# Side-chain replacements in an antibody Fv against a Pseudomonas heme-binding protein

The target is a heme-binding protein from Pseudomonas.

Target sequence: MNELLRQQPTITLRLAMQALQAALEKAEEEQVRISLVVVDPSGLPIHSAHMDRAPRPSQDIALNKALTAVGFGIATQGWQARLEKCSEGVRQGLPLQRNMALFGGGAPFLHEGQVIGAIGVSGASEAVDGHCAEAAVERVSTLLGH

Starting Fv, with heavy (HC) and light (LC) chains each numbered sequentially: VH: QVQLQESGPGLVKPSETLSLTCTVSGFSEGYPGDHWVRQAPGKGLEWLGVILFFNETAYNTPFTSRLTISVDTSKNQFSLKLSSVTAADTAVYYCAREYLSVMAHWGQGTLVTVSS VL: EIVLTQSPDFQSVTPKEKVTITCRASQSVGDYLHWYQQKPDQSPKLLIKHASTLVSGIPSRFSGSGSGTDFTLTINSLEAEDAATYYCQQVLSSTETFGQGTKLEIK

Folding the sequences together gives this model.
Amino acid sequence: MNELLRQQPTITLRLAMQALQAALEKAEEEQVRISLVVVDPSGLPIHSAHMDRAPRPSQDIALNKALTAVGFGIATQGWQARLEKCSEGVRQGLPLQRNMALFGGGAPFLHEGQVIGAIGVSGASEAVDGHCAEAAVERVSTLLGH
Amino acid sequence: QVQLQESGPGLVKPSETLSLTCTVSGFSEGYPGDHWVRQAPGKGLEWLGVILFFNETAYNTPFTSRLTISVDTSKNQFSLKLSSVTAADTAVYYCAREYLSVMAHWGQGTLVTVSS
Amino acid sequence: EIVLTQSPDFQSVTPKEKVTITCRASQSVGDYLHWYQQKPDQSPKLLIKHASTLVSGIPSRFSGSGSGTDFTLTINSLEAEDAATYYCQQVLSSTETFGQGTKLEIK
Repeated sequence: MNELLRQQPTITLRLAMQALQAALEKAEEEQVRISLVVVDPSGLPIHSAHMDRAPRPSQDIALNKALTAVGFGIATQGWQARLEKCSEGVRQGLPLQRNMALFGGGAPFLHEGQVIGAIGVSGASEAVDGHCAEAAVERVSTLLGH
Repeated sequence: QVQLQESGPGLVKPSETLSLTCTVSGFSEGYPGDHWVRQAPGKGLEWLGVILFFNETAYNTPFTSRLTISVDTSKNQFSLKLSSVTAADTAVYYCAREYLSVMAHWGQGTLVTVSS
Repeated sequence: EIVLTQSPDFQSVTPKEKVTITCRASQSVGDYLHWYQQKPDQSPKLLIKHASTLVSGIPSRFSGSGSGTDFTLTINSLEAEDAATYYCQQVLSSTETFGQGTKLEIK
């Protein structure tokens, strides 16, 4: 075991394109217009899309959801409930941090317990944004043989 | 594949501290919540508490004075200590870890009996 | 504390029948309600998350509906392996709670 280095499996562009496509298909099914961003484990945007007539703020919010999901390794949909279990200082302060989007639409991609990337979706209700992100997670899981 | 396993003494004397450890096998990045849930024989599920990122904790109200949940990330373990136990604390104790913000991974459970 | 009340407490059912279990919350939990199945001597198994989203790997005969205070778990065509106790869980408040459970038996 090398204590000075670690290996980091990372979602490829090819897989990110498949993930993003699954989310787009869900958005069409839900008849909504969204922005989507896939990031690698360091938060580098790999692949993104902005549907025609999606709300302009959705571009930055989708990125922030992806960054939040990759950073915490959890779906952003659960943050309302999670904040209720935190101290007052965390509940009020965490939403003010840069690039925090603590509401549904972000989800990490996991492989063998490691965060290999994440997707952020914005443009509809947080529930529908979350369903679109989940579709991407399911596609990635299927393609990786899960 | 994340797997959880509870360990600790199966018998604890009244007034002593019940202490359990949950070992998580399989590497798991991120900051999922780690929960303890118990079930008295023949009864329903009772949530005890959760530990979140940065050691933020939330405990079920009847247990706030007696319960401590802690984490050792270097060993991929989290623990439960319940002080001043009585026979009412006899139960199967489960550990559980969140996946995508829901409690999807459960240990097999361990029976702890509080008896003299 | 948010109390979850399930109905019925117990139901004996014939295979292939449709089964409906309800869960009522004492105050709104939005869609922060999950459903579990527990077979004897086993740990709980997550079936439905966020009121209506079927967990991957769970048979499609299971479905959930509702939001706010009134929730329903449906088993559309009961199979013998579905004999178990079912619990709803709310996770919205700082104290999470489970319903008292609904035991399903096969006639």

All structures and effects on binding described here are predicted by computation, and none has been measured.

## The heavy-chain loops

The first variant carries HC S101N in CDR-H3, where the serine hydrogen-bonds to the backbone of target Ala75. Predicted binding is essentially unchanged, so the starting design remains the current lead. The asparagine keeps that bond, rests against target Ala75 and reaches the backbone of target Gln77. These gains may be offset by the loss of a hydrogen bond from the HC Tyr31 backbone to target Arg82.

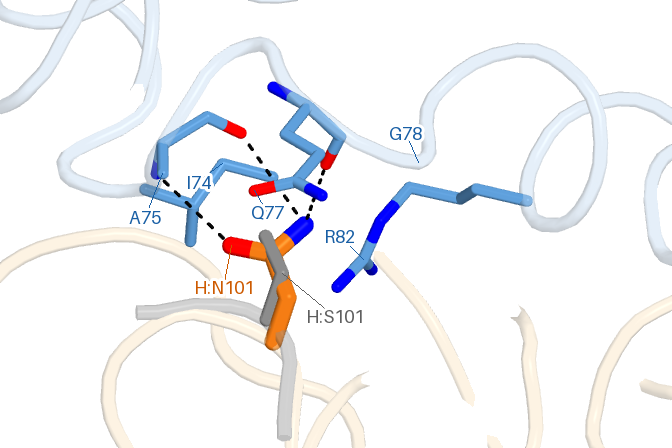
HC S101N near target Ala75, Gln77 and Arg82, with the old side chain gray, the new one orange and target residues blue. Each close-up shows one of several predicted models, with close polar atoms joined by dashes; the text goes by what most predictions agree on, which may be fewer bonds.

Next, HC F53I is combined with HC E98Q. HC Phe53, in CDR-H2, lies against a hydrophobic patch of target Phe72, Trp79, Cys86, Val90 and Leu94, while HC Glu98, in CDR-H3, forms a salt bridge with target Arg82. This variant ranks far worse. The isoleucine reaches only target Phe72, and the neutral glutamine merely grazes target Arg82. Either loss could contribute.

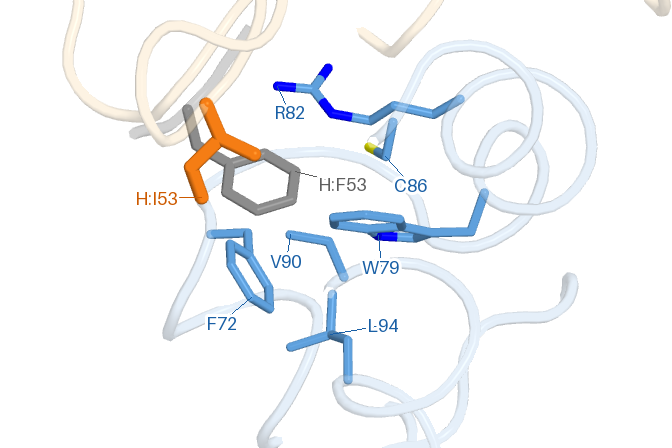
HC F53I with target Phe72, Trp79, Cys86, Val90 and Leu94.

HC F53L replaces the same phenylalanine, this time with HC A58S, whose alanine touches target Lys85. The pair scores level with the current lead and is not kept. The serine still touches target Lys85, and the leucine, like isoleucine, contacts only target Phe72. Unless the serine compensates, this suggests that the previous drop owes more to the lost salt bridge or to isoleucine's branched shape than to reduced coverage of the patch.

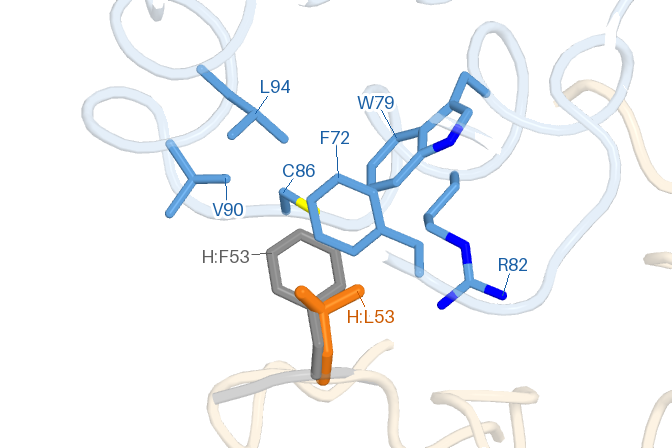
HC F53L beside target Phe72, Trp79, Val90 and Leu94.

In CDR-H1, HC S28N replaces a serine that only brushes target Gly113. The ranking hardly moves, and the serine stays. Asparagine makes the same glancing contact, which probably explains why the exchange matters so little.

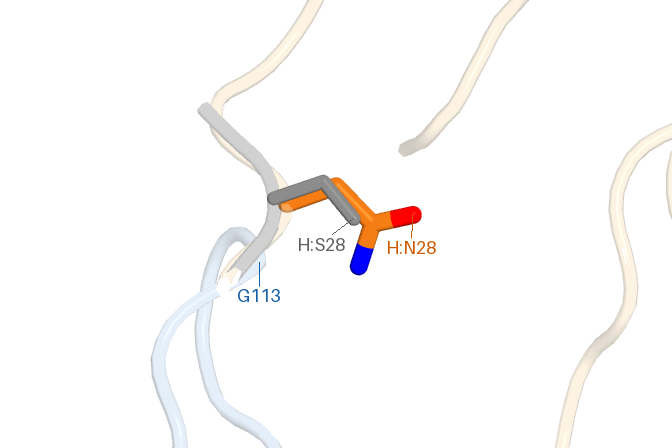
HC S28N next to target Gly113.

HC E56A and HC A58Q both alter CDR-H2, where the glutamate hydrogen-bonds to the backbone of target Ser87 and the alanine touches target Lys85. Predicted binding is reduced. HC Gln58 maintains the lysine contact, but HC Ala56 has no lasting contact with the target. The missing hydrogen bond is a plausible cause, although the bulkier glutamine may share responsibility.

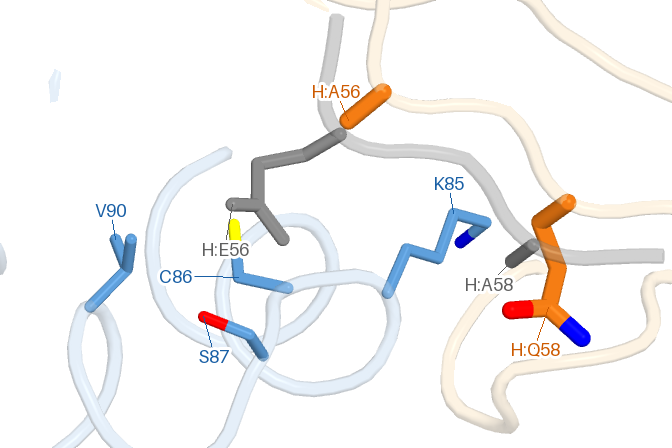
HC E56A and HC A58Q with target Lys85, Cys86, Ser87 and Val90.

HC G26K and HC Y31S come together in CDR-H1. The glycine has no stable target contact, whereas the tyrosine leans on target Phe72 and uses its backbone to bond with that residue's backbone and with target Arg82. The variant ranks better and becomes the current lead. HC Lys26 now touches target Glu112, an oppositely charged partner, while HC Ser31 makes no persistent contact in this model. Nearby, the HC Pro32 backbone bonds to target Arg82, and HC Phe54 meets target Phe72. Neighbors thus seem to take over the tyrosine's role, but neither replacement can be credited alone.

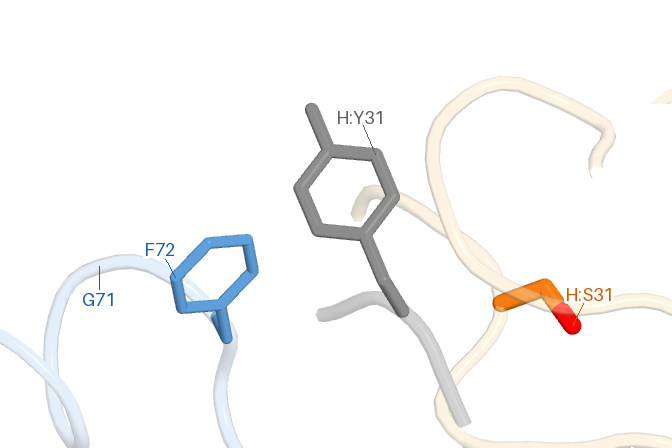
HC Y31S beside target Gly71 and Phe72.

## The light chain and CDR-H3 around target Gln77

LC H50F, in CDR-L2, replaces a histidine lying against target Gln77. It is predicted to boost binding and is carried forward. The phenylalanine covers both Gln77 and Gly78 of the target, and LC Thr53 gains a hydrogen bond to target His131. A larger, nonpolar ring probably suits the backbone surface that a glycine leaves exposed.

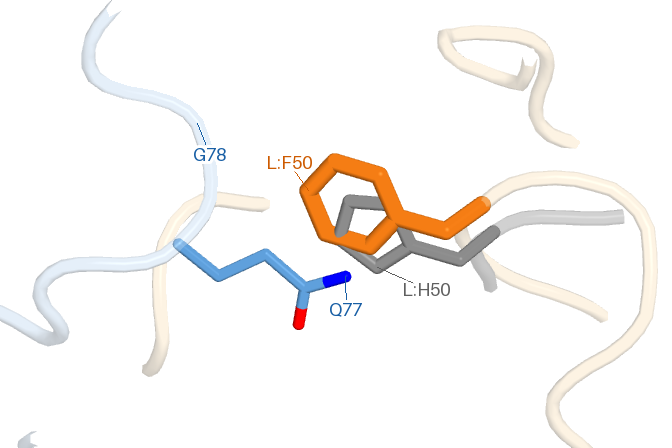
LC H50F with target Gln77 and Gly78.

Two serines change in the variant with HC S101K and LC S93F. HC Ser101 now bonds to the backbones of target Ala75 and Gln77, and LC Ser93, in CDR-L3, bonds through its own backbone to target Lys85. The result scores far below the current lead. No reliable pose emerges, so the new contacts are unknown. Either large side chain might crowd the interface, and the lysine would bring positive charge near target Arg82 and Lys85.

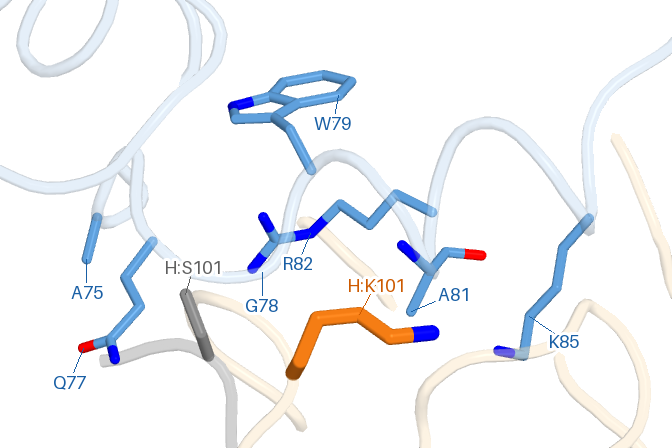
HC S101K laid onto the earlier design's pose, near target Ala75, Gln77, Arg82 and Lys85.

HC L100W is paired with LC S93G. The CDR-H3 leucine touches only target Ala75, and the serine has its backbone bond to target Lys85. Predicted binding is improved, and both replacements enter the current lead. The tryptophan spans target Ala75, Gln77, Ala107, Glu134 and Val137 and hydrogen-bonds to Gln77, while the glycine preserves the backbone bond. HC Tyr99 loses contact with target Leu110, and CDR-H1 gains contacts along target Gly113 to Val115. The indole, which offers both a broad surface and a hydrogen-bond donor, is the likelier source of the gain, though it is not tested alone.

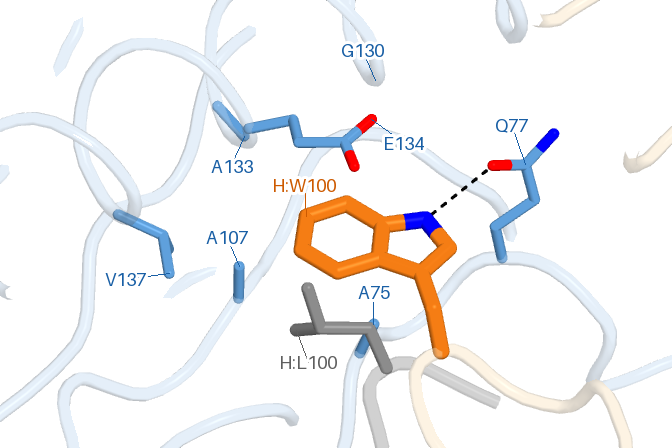
HC L100W among target Ala75, Gln77, Ala107, Glu134 and Val137.

LC F50H returns histidine to the position where phenylalanine covers target Gln77 and Gly78. This variant ranks worse. The histidine touches only Gln77, and HC Trp100 loses its hydrogen bond to that target residue. With the exchange made alone in both directions, the predicted preference for phenylalanine is well supported, and it probably reflects fuller coverage of this loop.

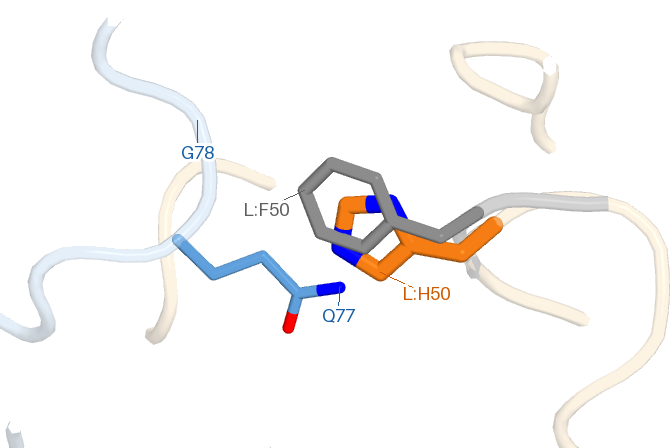
LC F50H beside target Gln77 and Gly78.

## Contacts around target Phe72, Lys85 and Glu134

The next variant combines HC S31E and HC E56S. In the current lead, HC Ser31 makes a backbone-to-backbone bond with target Phe72, while HC Glu56 touches target Cys86 and bonds to the backbone of target Ser87. Predicted binding is greatly reduced. HC Glu31 keeps its backbone bond and adds contacts with target Phe72 and Arg82, but HC Phe53 loses touch with Phe72, as does HC Pro32 with target Ile74. HC Ser56 appears too short to reach target Ser87. Both disturbed packing and the missing bond may matter.

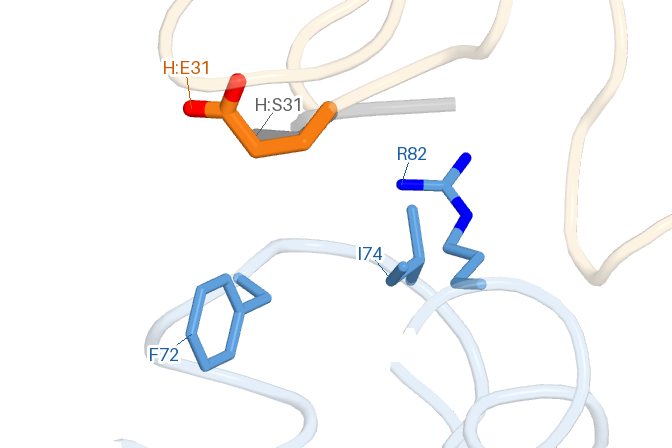
HC S31E with target Phe72, Ile74 and Arg82.

LC F50L and LC G93Y replace the ring over target Gln77 and Gly78 and the glycine whose backbone bonds to target Lys85. Together they are predicted to diminish binding. The tyrosine retains the backbone bond, but the leucine, like histidine, misses target Gly78. This fits a preference for phenylalanine, although the tyrosine's bulk could also carry a cost.

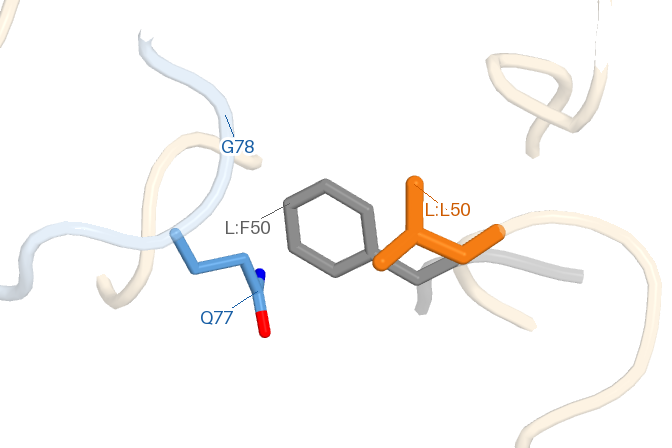
LC F50L next to target Gln77 and Gly78.

HC L52Q, in CDR-H2, comes with LC E96W, in CDR-L3. The leucine only skims target Arg82, Lys85 and Cys86, whereas the glutamate lies against target Lys85 and forms a salt bridge with it. The variant ranks far worse than the current lead. It cannot be placed on the target with confidence, so no contacts explain the result. Putting a bulky, neutral ring in place of the lysine's charge partner is a reasonable suspect.

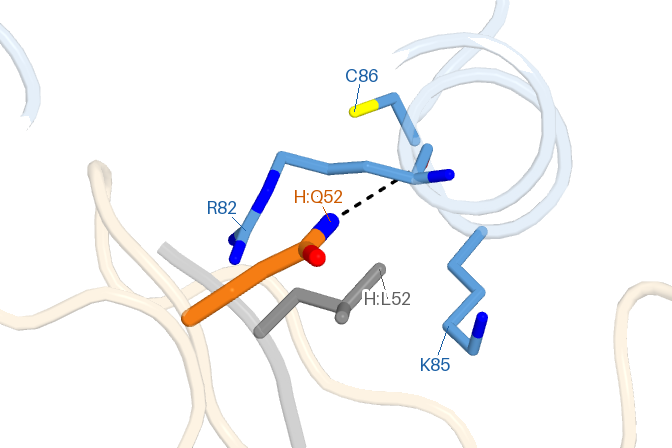
HC L52Q laid onto the earlier design's pose, near target Arg82, Lys85 and Cys86.

HC S31E appears again, now with the framework replacement LC K49E. The serine has its backbone bond to target Phe72, and the lysine forms a salt bridge with target Glu134. This combination scores below the current lead. LC Glu49 holds no steady contact, plausibly because like charges repel. HC Glu31 again adds contacts while HC Pro32 loses target Ile74, so the charge reversal may not be the only cause.

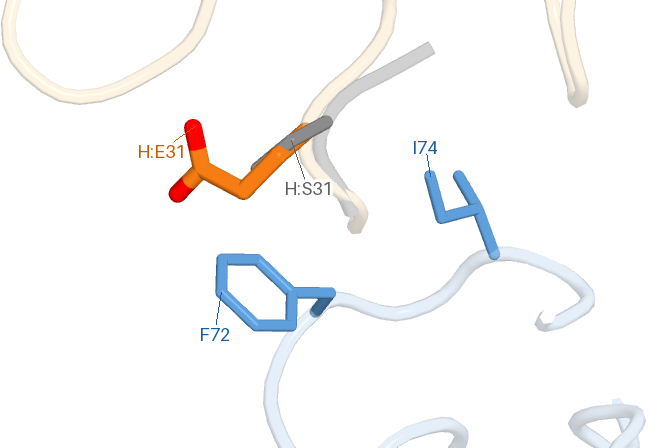
HC S31E beside target Phe72 and Ile74.

## The whole interface

The best design carries HC G26K, Y31S and L100W, together with LC H50F and S93G. It ranks far better than the starting design, and its interface is predicted with confidence.

Final sequence: VH: QVQLQESGPGLVKPSETLSLTCTVSKFSEGSPGDHWVRQAPGKGLEWLGVILFFNETAYNTPFTSRLTISVDTSKNQFSLKLSSVTAADTAVYYCAREYWSVMAHWGQGTLVTVSS VL: EIVLTQSPDFQSVTPKEKVTITCRASQSVGDYLHWYQQKPDQSPKLLIKFASTLVSGIPSRFSGSGSGTDFTLTINSLEAEDAATYYCQQVLGSTETFGQGTKLEIK

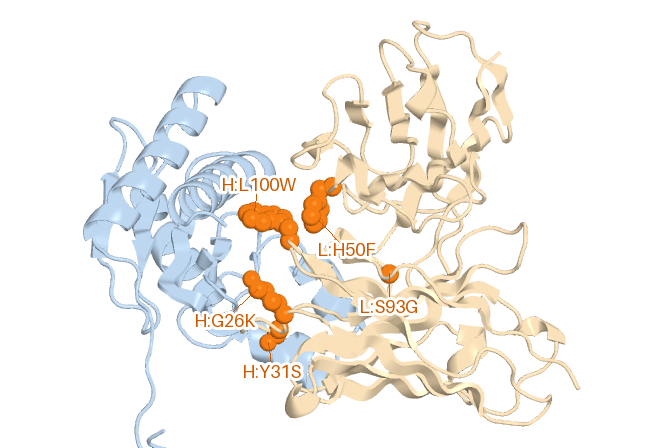
The final complex, with the target pale blue, the binder pale orange and side chains that differ from the start as orange spheres.

The predictions favor aromatic side chains around target Gln77. The clearest case is LC Phe50, which also covers target Gly78. HC Trp100, extending toward target Ala107 and Val137, is favored in company with LC Gly93. HC Phe53 covers the hydrophobic patch around target Phe72, although leucine is tolerated alongside HC A58S.

The predictions also favor keeping complementary polar partners: LC Glu96 for target Lys85, LC Lys49 for target Glu134, and HC Glu56 for the backbone of target Ser87. HC Glu98 may be worth retaining too, though its initial salt bridge is not among the final contacts. They argue against shortening HC Glu56, removing or reversing these charges, and introducing HC Glu31, HC Lys101 or a large ring at LC position 93. These cautions come from paired replacements, so each is less certain than the preference for LC Phe50.